Designing a minibinder for an L-dopachrome isomerase

A loop glycine, with no side chain to shield its backbone, marks this binding site on the L-dopachrome isomerase from Opitutae. Charged and aromatic residues lie around it, facing a helical binder of 90 residues.

Target sequence: MPLLNIKTNLSELSESDLMLIQDEGSQILSEEIGKSIDFVMVLCEAGRNIYFSANASEPAAFIEIKNVGALSSSLSSSITQKLSSLLERVLSIPPSRCYLEFQESERHLWGWNGKTFAS

Starting binder: HFPGLTREQRRLMRKIEPILREFTIRQVERQLENLQENGIDEFLDWAAEELAKEIDKVDDIRDAMSPGDKEQFAQNAIALLEEILREKRQ

Each round makes one or two substitutions in the best design so far. The structures and binding effects may be plausible, but all are computed, not measured.

1. What does Q to F at position 31 do? Predicted affinity is much lower. The glutamine, in the binder's second helix, hydrogen-bonds to the backbone of target G34. A phenylalanine side chain cannot make that bond, which may be why the variant has no reliable placement.

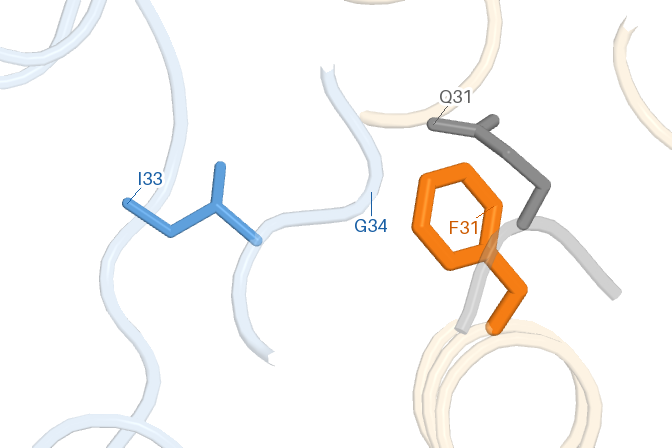
Q to F at position 31, with the old side chain gray, the new one orange, and target I33 and G34 blue. Throughout, dashed lines are the polar contacts of just the one model drawn; the text counts only contacts that most of the models share.

2. How does T to N at position 24 fare? It ranks far lower. This loop threonine only grazes target E31, yet with asparagine the binding mode becomes uncertain. The contacts do not explain so large a loss.

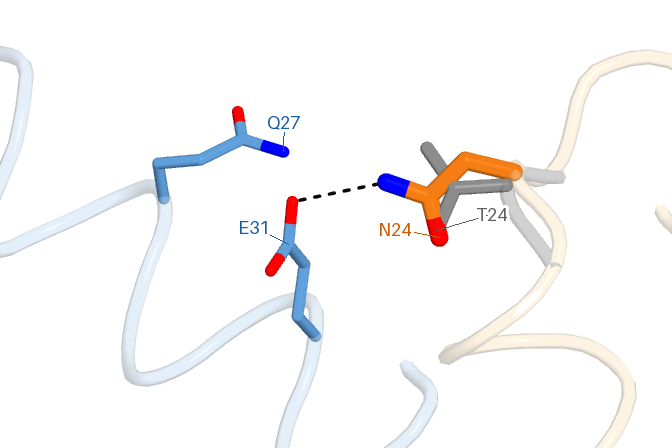
T to N at position 24, with target Q27 and E31.

3. What about R to Q at position 26 with R to V at position 30? The pair is computed to be strongly unfavorable. Both second-helix arginines form salt bridges with target E32, and binder R30 also hydrogen-bonds to its backbone. No dependable complex emerges, plausibly because those charge pairs are gone, though the two effects cannot be separated.

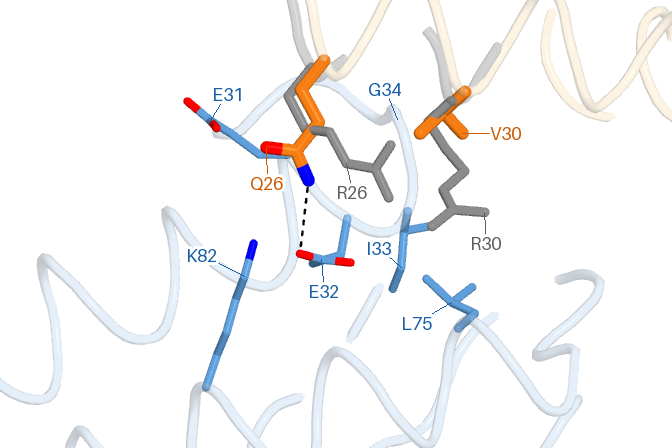
R to Q at position 26 and R to V at position 30, with target E31, E32, I33 and G34.

4. And R to N at position 30 with K to H at position 53? This variant ranks lower, and its placement is unclear. Asparagine lacks the reach and charge that arginine offers target E32, while histidine replaces a loop lysine resting against target W112. Either could be responsible.

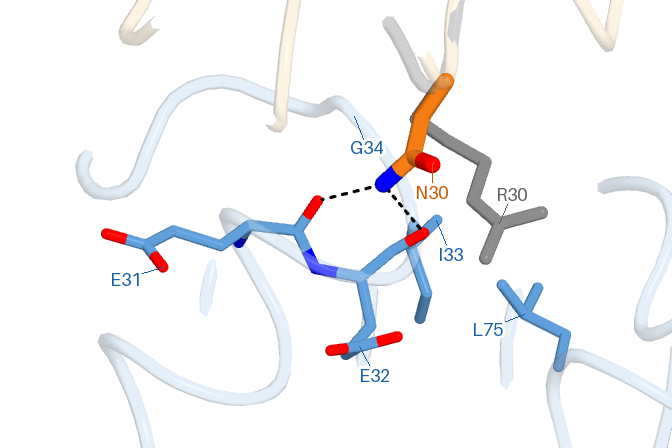
R to N at position 30, with target E32, I33, G34 and L75.

5. What happens with K to Y at position 53? Predicted affinity is higher, and the substitution is carried forward. Like lysine, tyrosine lies against target W112, but its flat ring probably suits the tryptophan better than a flexible, charged chain. Binder R30 also gains a contact with target L75.

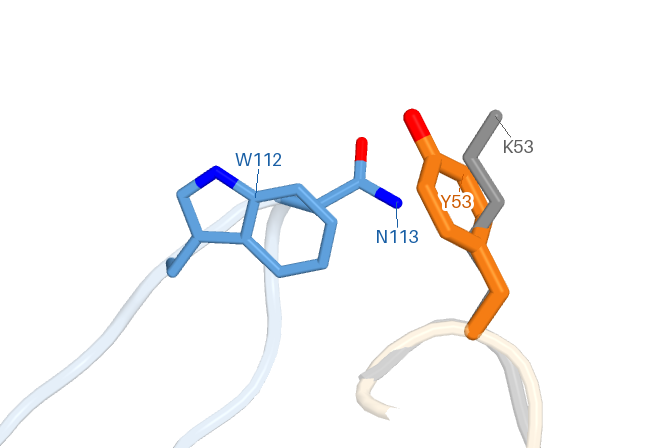
K to Y at position 53, with target W112 and N113.

6. What follows from Q to Y at position 27? The predicted effect is strongly negative. From the second helix, glutamine hydrogen-bonds to target S30 and the backbone of K35 while fitting against E31 and G34. The variant cannot be placed with confidence, suggesting that a bulky ring does not fit this polar niche.

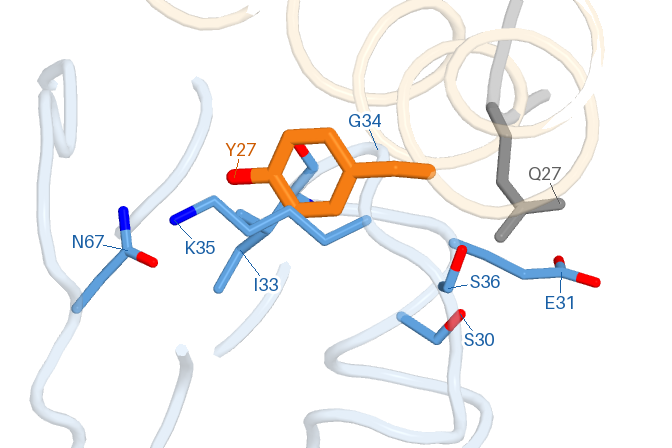
Q to Y at position 27, overlaid on the earlier design's pose, with target S30, E31, G34 and K35.

7. How does R to Y at position 26 compare? It ranks lower. Tyrosine keeps the contact with target E31 but gives up the salt bridge to E32. It also removes a positive charge near target K82, but any relief there seems too small to compensate.

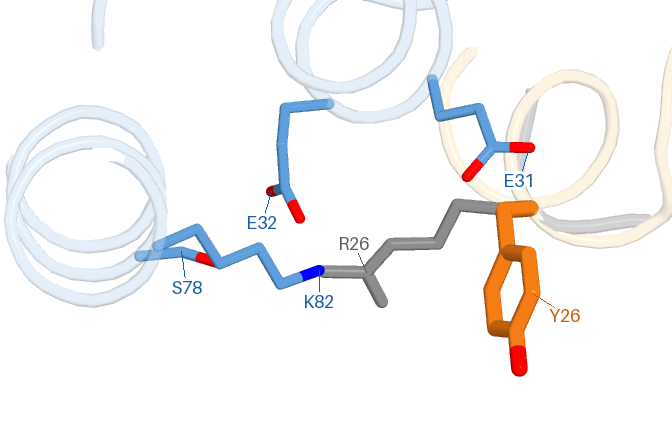
R to Y at position 26, with target E31, E32 and K82.

8. What does E to Q at position 49 do? It is computed to be favorable and joins the best design so far. This third-helix residue still touches target M1 and V68. Its salt bridge to target K35 becomes a hydrogen bond, and it adds another to the backbone of V68. An amide can donate a hydrogen bond where a carboxylate cannot, which likely accounts for the gain.

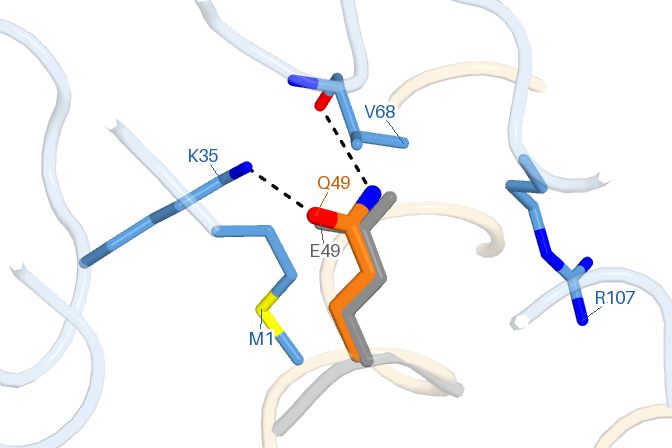
E to Q at position 49, with target M1, K35 and V68.

9. And next door, E to Q at position 50? Predicted affinity is lower. Glutamate hydrogen-bonds to both the backbone and the side chain of target S36, whereas glutamine keeps only the backbone bond. This serine appears to prefer a carboxylate, whose oxygens can both act as acceptors.

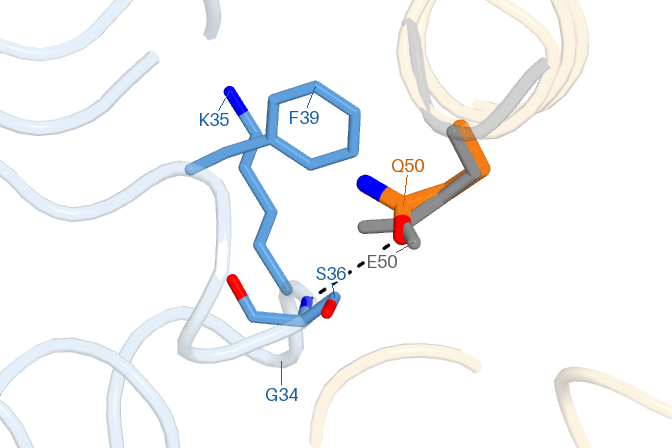
E to Q at position 50, with target K35, S36 and F39.

10. What comes of E to D at position 8? The ranking is essentially unchanged, and glutamate stays. Neither side chain makes a lasting contact with the target from this spot in the first helix, so its length probably matters little.

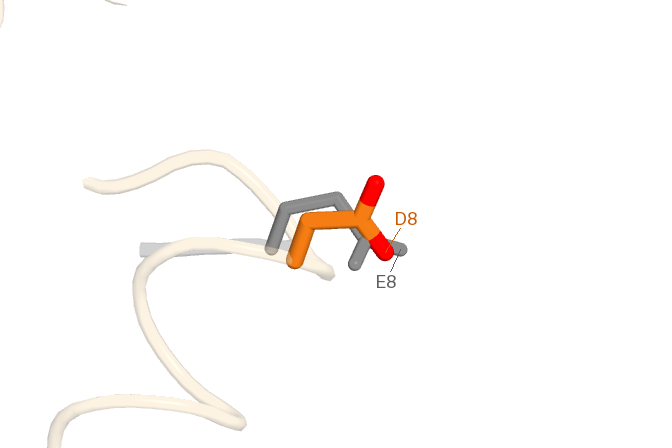
E to D at position 8, with no target residue near enough to show.

11. How does I to G at position 55 fare? It is computed to be highly unfavorable. Isoleucine in the fourth helix rests on target F117 and S119, and glycine keeps neither contact. Binder A52 also parts from target F39, and binder D59 from target S119, although binder N38 now meets target A70. Lost nonpolar bulk and a more flexible helix may both contribute.

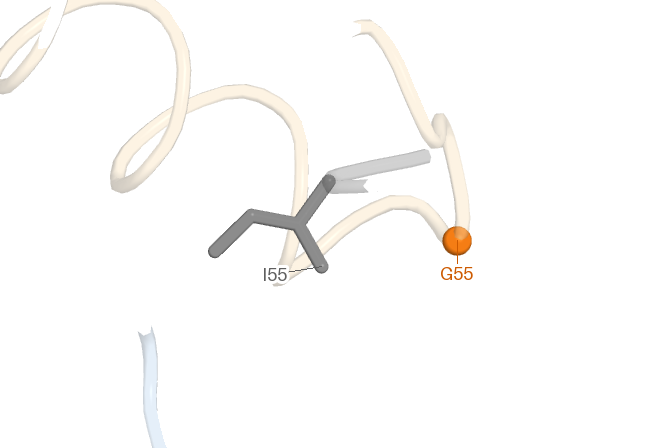
I to G at position 55, with the old binder overlaid on the new pose and no target residue near enough to show.

12. What about Q to I at position 49 with A to Y at position 52? The design ranks far lower, with no trustworthy binding mode. Isoleucine cannot reproduce the hydrogen bonds to target K35 and V68. Tyrosine may also crowd the space where the loop alanine meets target F39 and W112, but neither substitution is tested alone.

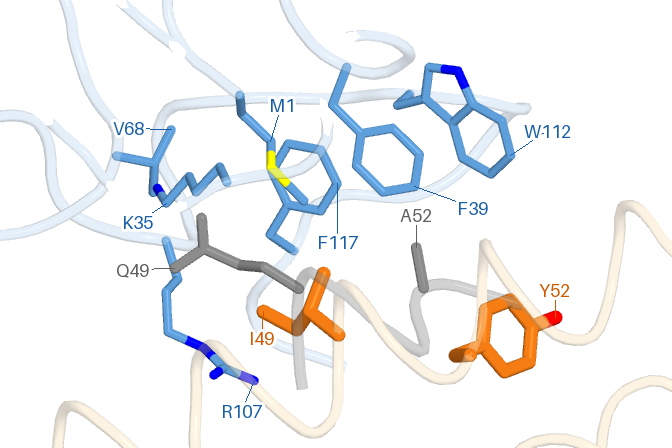
Q to I at position 49 and A to Y at position 52, with target K35, F39, V68 and W112.

13. What happens with N to F at position 38 and D to E at position 60? The predicted effect is positive, and both are kept. In the second helix, asparagine only brushes target A70, while phenylalanine lies against A70 and S72. Binder R30 gains a hydrogen bond to target S74 and binder E50 settles against target S36, though binder I55 loses touch with target S119. Position 60, in the fourth helix, has no consistent contact either way, so the ring is the likelier contributor, but this round does not isolate it.

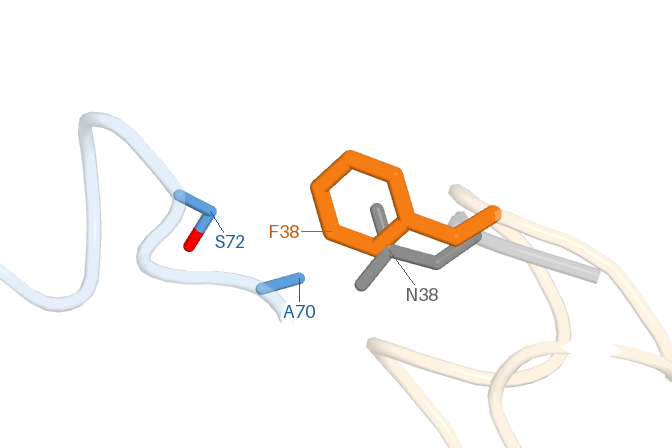
N to F at position 38, with target A70 and S72.

14. How do I to N at position 19 and R to N at position 30 work together? Predicted affinity is much lower, and the complex is poorly defined. The first-helix isoleucine scarcely reaches target S36, though it might support the binder's own fold. The arginine engages target E32, I33, G34, S74 and L75, a spread that asparagine is unlikely to cover. Either loss could matter.

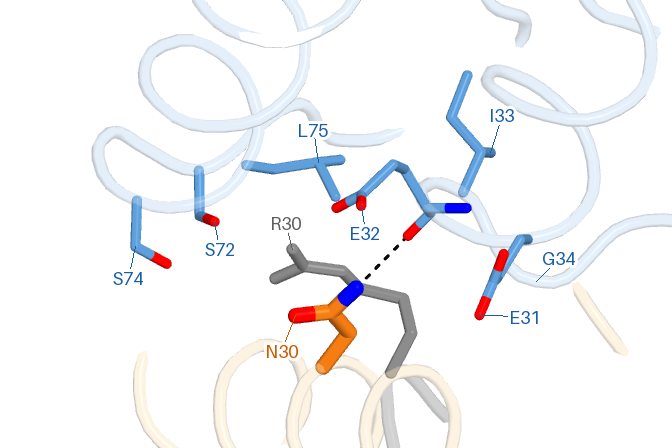
R to N at position 30, with target E32, I33, G34, S74 and L75.

15. What results from A to R at position 48 with E to W at position 50? The predicted effect of this third-helix pair is strongly negative, and no convincing arrangement is found. The alanine lies at the edge of target R107, where another arginine might be repelled. Tryptophan, meanwhile, replaces the carboxylate bonded to target S36 with a large ring. Their separate costs are unknown.

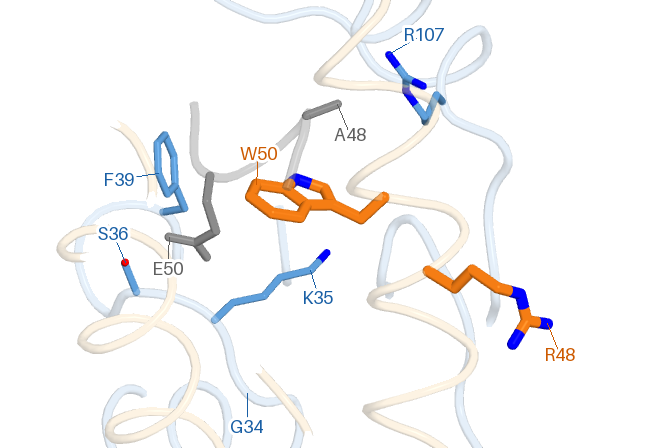
A to R at position 48 and E to W at position 50, overlaid on the earlier design's pose, with target S36, F39 and R107.

16. What about F to Y at position 23 with A to R at position 52? These loop substitutions rank lower together. Tyrosine preserves the contacts with target G34 and K35, and arginine keeps target F39 and W112 while adding M1. Elsewhere, some packing is gained and some lost, and the salt bridge from binder D56 to target K115 disappears. Those shifts may matter, but the contacts give no clear cause.

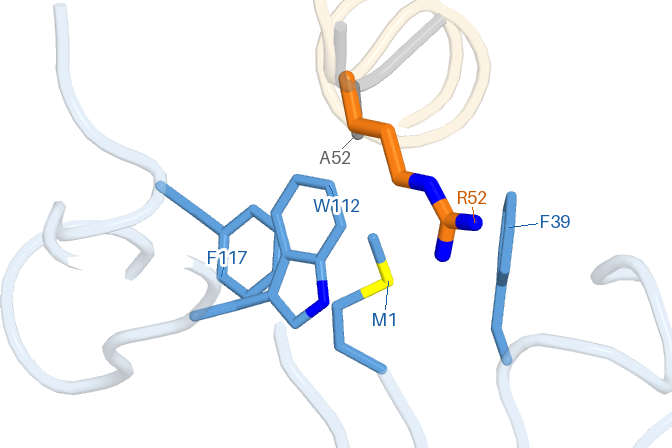
A to R at position 52, with target M1, F39, W112 and F117.

The best design overall comes from round 13 and ranks far higher than the start, with a confidently predicted interface. It carries N to F at position 38, E to Q at position 49, K to Y at position 53 and D to E at position 60.

Final binder: HFPGLTREQRRLMRKIEPILREFTIRQVERQLENLQEFGIDEFLDWAAQELAYEIDKVDEIRDAMSPGDKEQFAQNAIALLEEILREKRQ

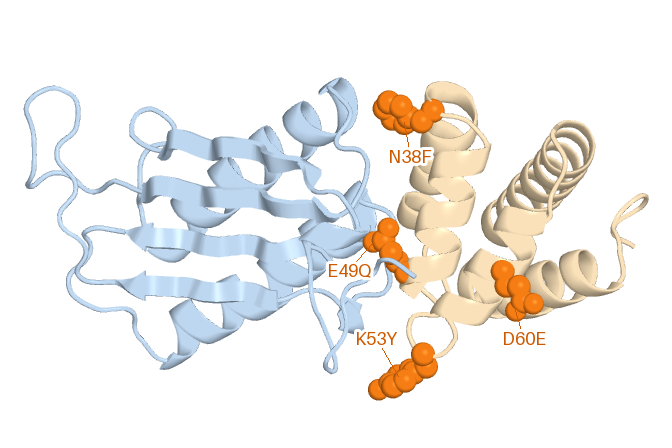
The final complex, with the target pale blue, the binder pale orange and the side chains that differ from the start as orange spheres.

What, then, does this target want from a binder? The predictions favor closely matched polar groups along its stretch from S30 to S36. On the binder, that means glutamines at 27 and 31 for the target backbone, arginines at 26 and 30 for target E32, and glutamate at 50 for target S36. An amide at 49 links target K35 and V68. The case for arginine at 30 rests on its contacts and on paired substitutions.

Around these, the predictions favor tyrosine at 53 against target W112 and nonpolar bulk at 55 against target F117. Less certainly, they favor phenylalanine at 38 and a small residue at 52. They argue against replacing the hydrogen-bonding side chains with large rings, neutralizing the partners of target E32 and S36, or putting glycine at 55.